Target, a MaoC family dehydratase from Pseudomonadota: MQAGDSQRWFDDFKIGQRFETDGYTFTESGIIDFALQYDPQYFHLDRERAAGSIYGGLIASGFQTLAVVFRLIVQARVFGPGNMGGKGMDDVRWQRAVRPGDTLRVTCEVLELLPSSHPDRGNMRMSFRAWNQYNETALTGVLMPVIQRRPK

Starting binder, an 84-residue minibinder: SQARRNLLELAKRFREEKTIDVAEYRRISQAVAQTDDKELYEDAVAFGYFAAQMVRSDGNPELADQAEQVVAELRAGWKANGNN

Computed backbone of the complex, before any changes:
């Protein structure tokens, strides 16, 4: 049985372990659609006004870029079958605008592996760095997933 | 306005060169603080934070701090001119 994501329970993670995701390319329509639902600021919605602004064009909502980071991590199956959700995030920092045509990828690193008061699971702190097609950082942060130990 | 055109040109240069001319930003901000154009004021403040965030990420924390200092000066000048 392979040791990939289908076999990765809490005790299978190691501090310093790294993961890299596939890419996600942002589209103008995707940026506008997200902003219409969740972040209706002019520089995410109004192409003409955004072009004449200090931003020089549409930029993605920071909430969208964070959601895409999480999507990429899930698609890479980083958490494995034992993912029970998370306790939150620390130190989320948006560092660079993301524009139509930009592609983000994510690198993750396991920072901490901590026992839980529940013996069937553990707590993790995992950094992420999202970077674009020019290897420029777009956002960083720390995830705090709760991961189940291997069932008996 | 001339202040608005100058701010937009500064922003364009920032996007192209990935750095901020702090002396010019200060000069433009002083002019913005003398207007009653709230939208222009908000844009000048937003630019300072936007630029500081990027240059800090690129390893220039001193330049970022200087840009944020200009934002503080702009806010103070805006209030001193009788604006909210």
């Amino acid at each position: 049985m392979q040791a990939g994501d289908s076999q990765r329970w809490f005790d299978d993670f190691k501090i310093g372990q790294r993961f890299e995701t596939d890419g996600y390319t942002f589209t103008e329509s995707g940026i506008i659609d997200f902003a219409l639902q969740y972040d209706p600021q002019y520089f995410h919605l109004d192409r003409e006004r955004a072009a004449g602004s200090i931003y020089g064009g549409l930029i993605a909502s920071g909430f969208q870029t964070l959601a895409v980071v999480f999507r990429l991590i899930v698609q890479a199956r980083v958490f494995g079958p034992g993912n029970m959700g998370g306790k939150g995030m620390d130190d989320v920092r948006w560092q660079r605008a993301v524009r139509p045509g930009d592609t983000l990828r994510v690198t993750c690193e396991v920072l901490e592996l901590l026992p839980s008061s529940h013996p069937d699971r553990g707590n993790m702190r995992m950094s992420f760095r999202a970077w674009n097609q020019y290897n420029e950082t777009a956002l960083t942060g720390v995830l705090m997933p709760v991961i189940q130990r291997r069932p008996k | 306005s001339q202040a608005r055109r100058n701010l937009l040109e500064l922003a364009k240069r920032f996007r192209e060169e990935k750095t901020i001319d702090v002396a010019e930003y200060r000069r433009i901000s002083q002019a913005v603080a003398q207007t009653d154009d709230k939208e222009l004021y908000e844009d000048a403040v937003a630019f300072g934070y936007f630029a500081a965030q990027m240059v800090r990420s690129d390893g220039n924390p001193e330049l970022a701090d200087q840009a944020e200092q200009v934002v503080a000066e702009l806010r103070a000048g805006w209030k001193a001119n009788g604006n909210n």

The site consists mostly of target loops, notably Ser53 to Gly56 and Trp94 to Arg99, with Arg49 and Glu136 alongside. The binder's first helix faces the former stretch, while its third reaches both. Every structure and binding effect described here is a computational prediction, not a measurement.

Each round makes one binder mutation in the reference, the best design so far.

## Round 1: Ser57Thr

Problem: What does Ser57Thr do in the binder's third helix?

Solution: Predicted affinity falls. Serine hydrogen-bonds to target Gln95 and rests against it, whereas threonine only grazes target Gln95, Arg96 and Thr137. The added methyl group may spoil the hydroxyl's placement. Ser57 stays.

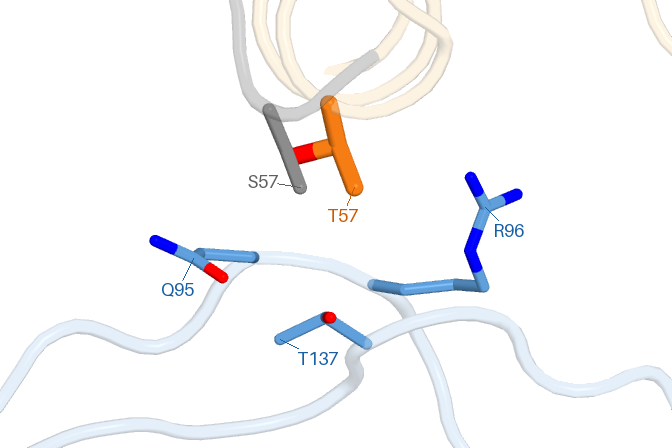
Ser57Thr near target Gln95, Arg96 and Thr137, with the old side chain gray, the new one orange and target residues blue. These views use one predicted model apiece and draw its polar contacts as dashes; the text counts only contacts that most of the models share.

## Round 2: Met54Gln

Problem: How does Met54Gln, in the same helix, fare?

Solution: The mutant is a better predicted binder and becomes the reference. Glutamine keeps methionine's packing on target Arg96, and its backbone now hydrogen-bonds to that of target Gln95. Binder Lys18 also loses its like-charge proximity to Arg96, though that happens in round 1 too. A neutral, polar side chain plausibly settles better beside the arginine.

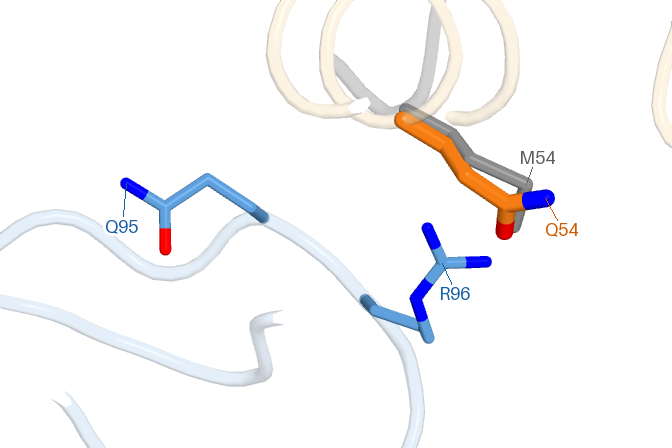
Met54Gln beside target Gln95 and Arg96.

## Round 3: Ala46Trp

Problem: What follows from Ala46Trp, also in the third helix?

Solution: Predicted affinity falls, so Ala46 remains. Alanine hardly reaches target Ile54 and Tyr55; tryptophan leans on the first and hydrogen-bonds to the second. However, binder Leu7 loses its contact with Ile54, suggesting that the large ring disturbs existing packing.

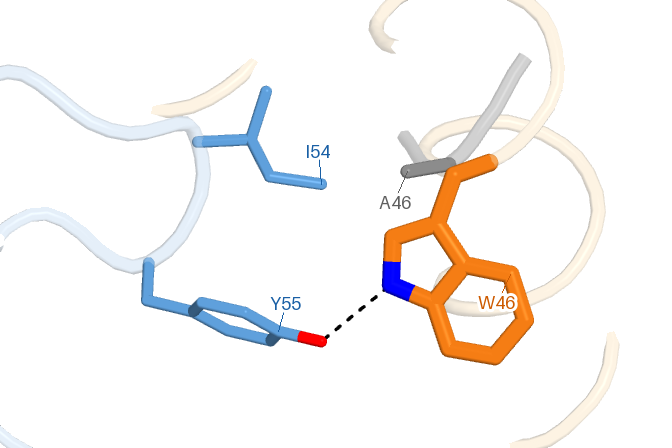
Ala46Trp next to target Ile54 and Tyr55.

## Round 4: Leu8Phe

Problem: How does the first helix respond to Leu8Phe?

Solution: This gives a poorer predicted binder, and Leu8 is kept. Leucine nestles against target Ser53 and Ile54, but phenylalanine merely brushes target Gly52 and Ser53. The flat ring apparently fits less well than a branched chain.

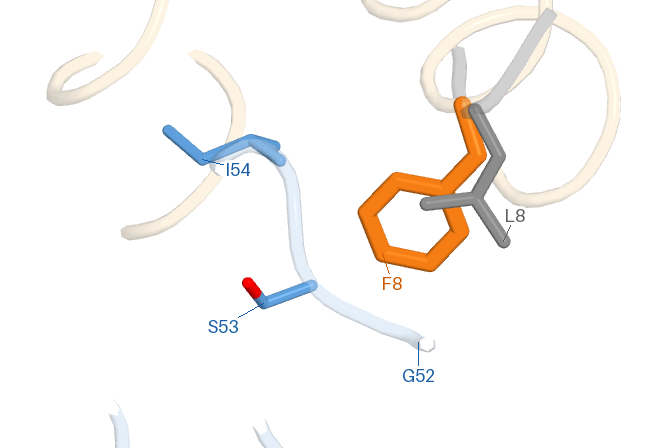
Leu8Phe with target Gly52, Ser53 and Ile54.

## Round 5: Arg15Tyr

Problem: What is the effect of Arg15Tyr, further along that helix?

Solution: Predicted affinity falls, leaving Arg15 in place. Both residues hydrogen-bond to the backbone of target Ile54 and lie against target Tyr55. Tyrosine even removes a like charge near target Arg99, so the contacts do not explain the loss.

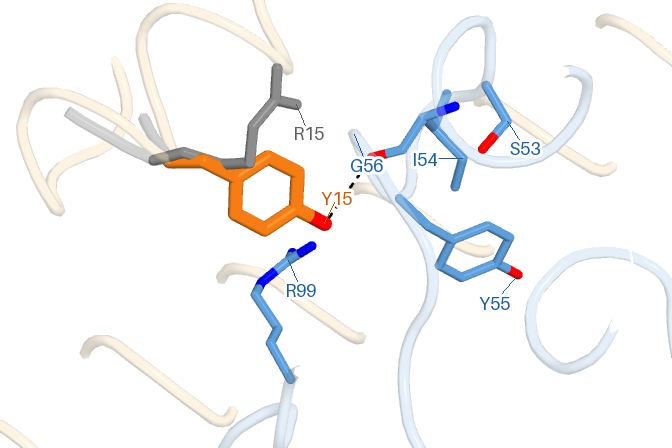
Arg15Tyr near target Ile54, Tyr55 and Arg99.

## Round 6: Gln53Pro

Problem: What happens with Gln53Pro in the third helix?

Solution: Predicted affinity rises, and this design becomes the reference. Glutamine's hydrogen bond to the backbone of target Trp94 gives way to proline packing against target Gln95. Proline often disrupts helices, but here its compact, rigid ring may shape the helix to suit the target loop.

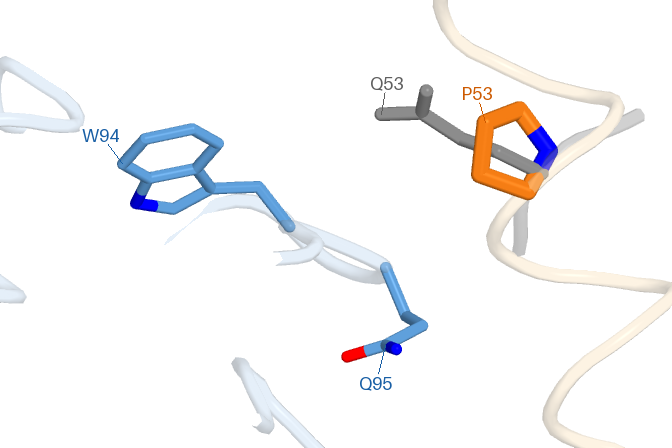
Gln53Pro beside target Trp94 and Gln95.

## Round 7: Arg15Tyr

Problem: How does Arg15Tyr fare with binder Pro53 present?

Solution: It makes a far poorer predicted binder, and Arg15 stays. Tyrosine keeps arginine's hydrogen bond to the target Ile54 backbone and its packing on target Tyr55 and Gly56. It adds packing on Ile54 and a bond to the Tyr55 backbone. Again the contacts offer no explanation; arginine's flexibility may matter.

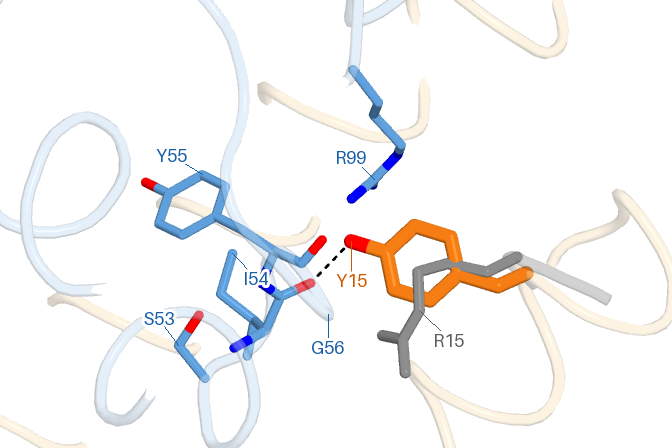
Arg15Tyr with target Ile54, Tyr55, Gly56 and Arg99.

## Round 8: Asp58Ser

Problem: What does Asp58Ser change in the third helix?

Solution: Predicted affinity falls, so Asp58 is retained. Aspartate's salt bridge with target Arg96 becomes a hydrogen bond, and binder Ser57 also bonds to that arginine. Neutral hydroxyls seem a poor substitute for a negative charge.

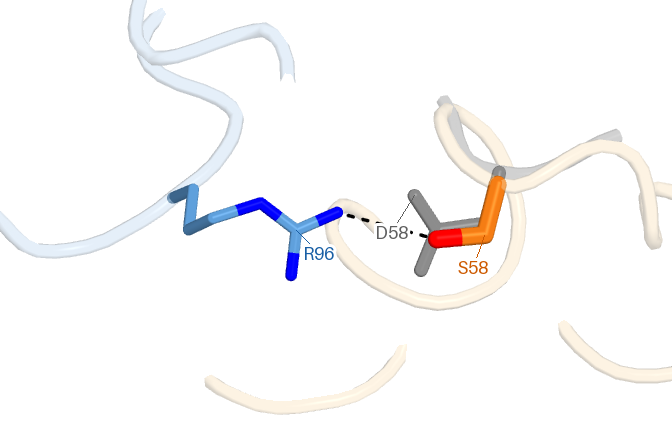
Asp58Ser facing target Arg96.

## Round 9: Pro53Ser

Problem: How does Pro53Ser compare with the reference?

Solution: The serine version is a poorer predicted binder, and Pro53 stays. Packing on target Gln95 is lost, while the hydrogen bond to the target Trp94 backbone returns and binder Phe47 gains contact with target Ile54. Proline's fit appears to be worth more than these additions.

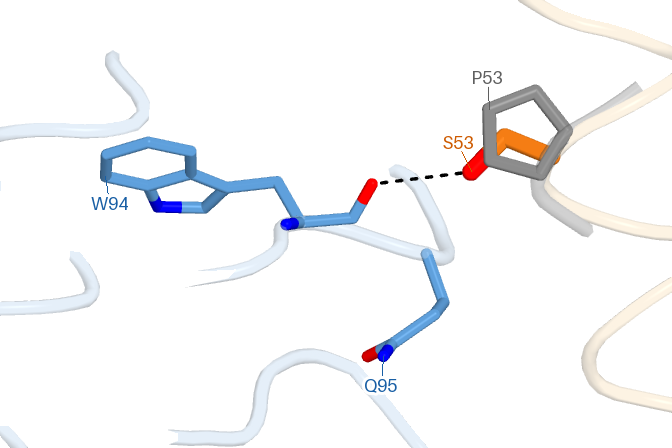
Pro53Ser near target Trp94 and Gln95.

## Round 10: Pro53Trp

Problem: And what of Pro53Trp?

Solution: Predicted affinity falls, and proline is kept. Tryptophan bonds to the target Trp94 backbone and spreads across target Trp94, Gln95 and Arg96, while binder Phe47 and Phe50 gain contact with target Ile54. Binder Gln54 still bonds to the Gln95 backbone, but no longer through its own backbone. The bulk may shift the helix unfavorably.

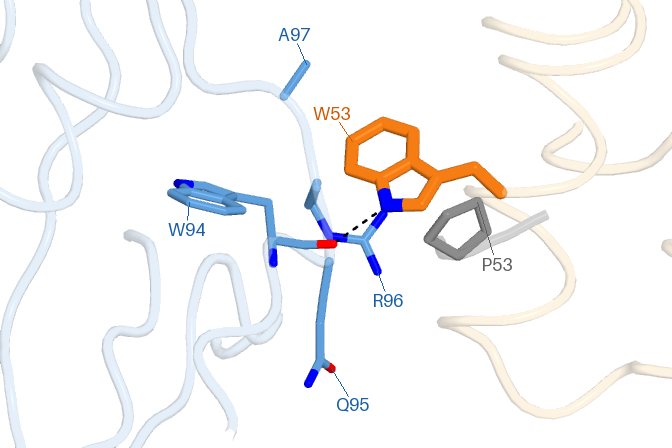
Pro53Trp with target Trp94, Gln95, Arg96 and Ala97.

## Round 11: Asp58Tyr

Problem: What results from Asp58Tyr?

Solution: Predicted affinity falls sharply, so Asp58 remains. Tyrosine hydrogen-bonds to target Arg96 and lies against it, but the salt bridge is gone. Lost charge probably hurts, and the ring's bulk may add to the cost.

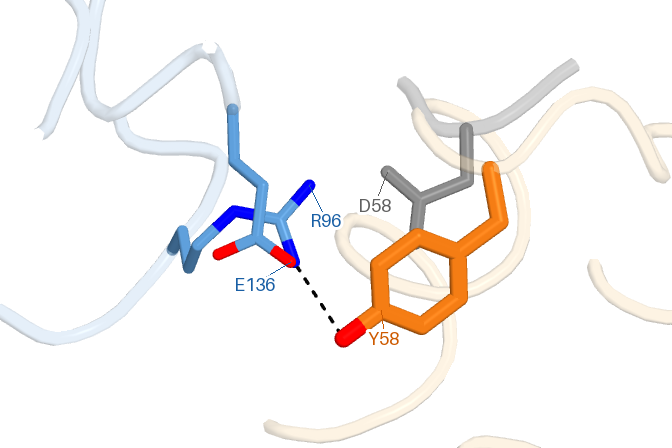
Asp58Tyr near target Arg96 and Glu136.

## Round 12: Gly77Ala

Problem: What does Gly77Ala do in the fourth helix?

Solution: Predicted affinity is essentially unchanged, and the reference keeps Gly77. Neither residue makes lasting contact with the target. Alanine generally favors helices, but no benefit shows here.

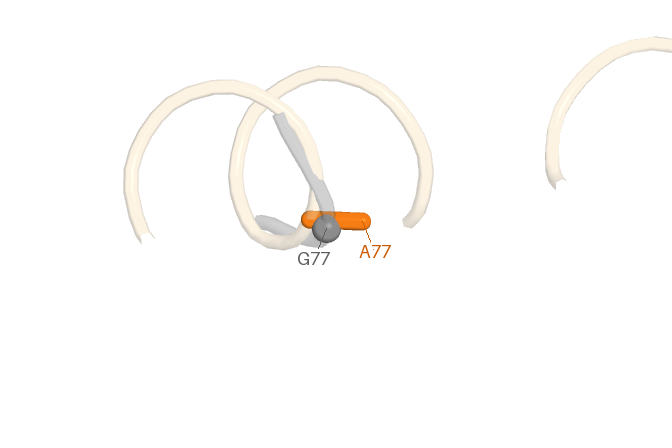
Gly77Ala, with no target residue close enough to draw.

## Round 13: Phe50Trp

Problem: How does Phe50Trp fare in the third helix?

Solution: A poorer predicted binder results, so Phe50 stays. Phenylalanine touches target Tyr55 and Ala97, bridging the two loops. Tryptophan keeps only Tyr55, perhaps because its larger ring cannot sit the same way.

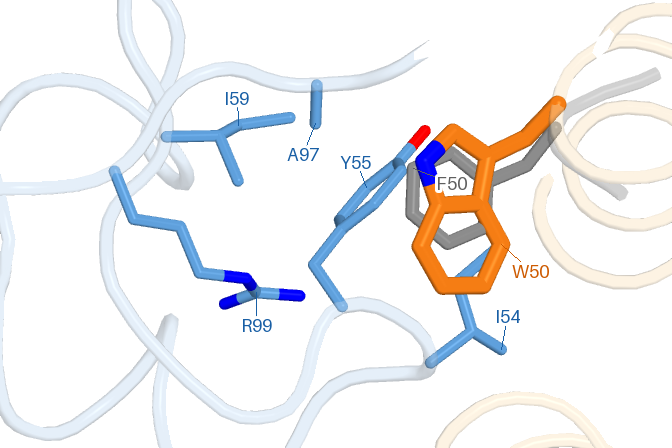
Phe50Trp among target Ile54, Tyr55, Ala97 and Arg99.

## Round 14: Asp58Asn

Problem: What is the outcome of Asp58Asn?

Solution: Predicted affinity falls, and Asp58 is kept. Asparagine trades the salt bridge with target Arg96 for a hydrogen bond. Because it nearly matches aspartate in shape, this is the clearest sign that the charge itself matters.

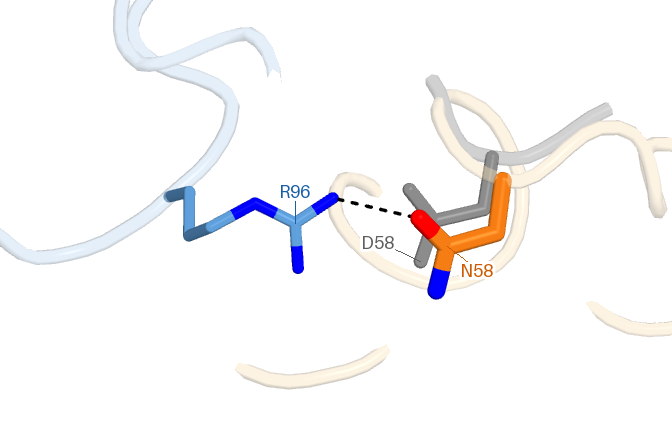
Asp58Asn facing target Arg96.

## Round 15: Leu7His

Problem: What does Leu7His do in the first helix?

Solution: The mutant is a poorer predicted binder, and Leu7 remains. Both side chains sit against target Ile54, so contacts alone do not separate them. Polar histidine is probably a worse partner for that hydrophobic side chain.

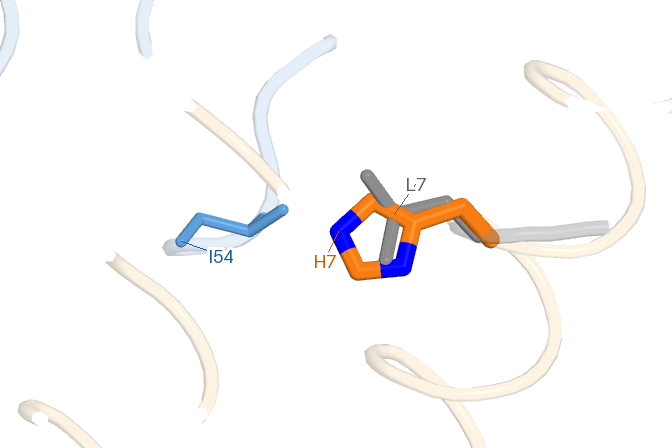
Leu7His beside target Ile54.

## Round 16: Gln54Arg

Problem: How does Gln54Arg, in the third helix, compare?

Solution: Predicted affinity falls, so Gln54 stays. Arginine preserves the backbone pairing with target Gln95 and the packing on target Arg96. However, glutamine's hydrogen bond to Arg96, present in this reference, is replaced by neighboring positive charges, which likely repel.

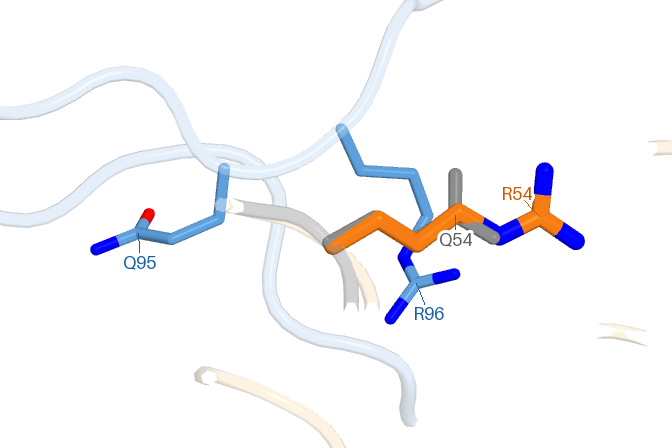
Gln54Arg near target Gln95 and Arg96.

## What this target wants

The best design carries Met54Gln and Gln53Pro: SQARRNLLELAKRFREEKTIDVAEYRRISQAVAQTDDKELYEDAVAFGYFAAPQVRSDGNPELADQAEQVVAELRAGWKANGNN

It is a far better predicted binder than the start, and its interface is modelled with confidence.

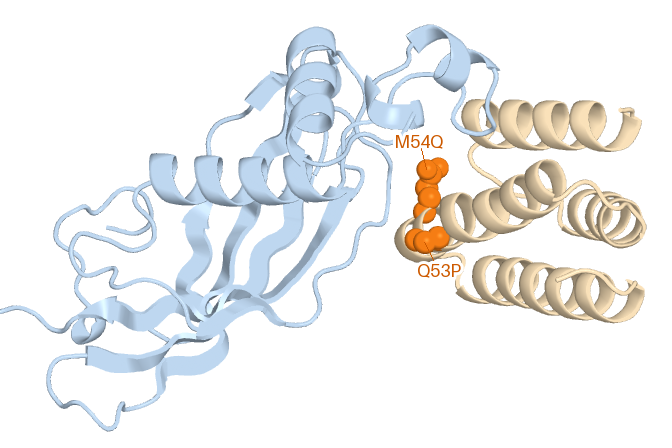
The final complex, with the target pale blue, the binder pale orange and the side chains that differ from the start as orange spheres.

Around target Ile54 and Tyr55, the predictions favor moderately sized hydrophobic residues: binder Leu7 and Leu8, with Phe50 reaching across to target Ala97. Ala46 is best left small, and Arg15 is preferred to tyrosine for bonding to the target backbone.

Along target Gln95 and Arg96, they favor rigid proline at binder position 53, neutral and polar glutamine at 54, small serine at 57 and negatively charged aspartate at 58. Binder Ala11 also touches target Ile54, and binder Lys18 and Glu39 form salt bridges with target Glu136 and Arg49, but these positions are untested.

The predictions argue against bulkier aromatics at these interface positions, a polar replacement for binder Leu7, added positive charge beside target Arg96, and loss of the salt bridge to it. Extra contacts alone are no reason to expect a better predicted binder.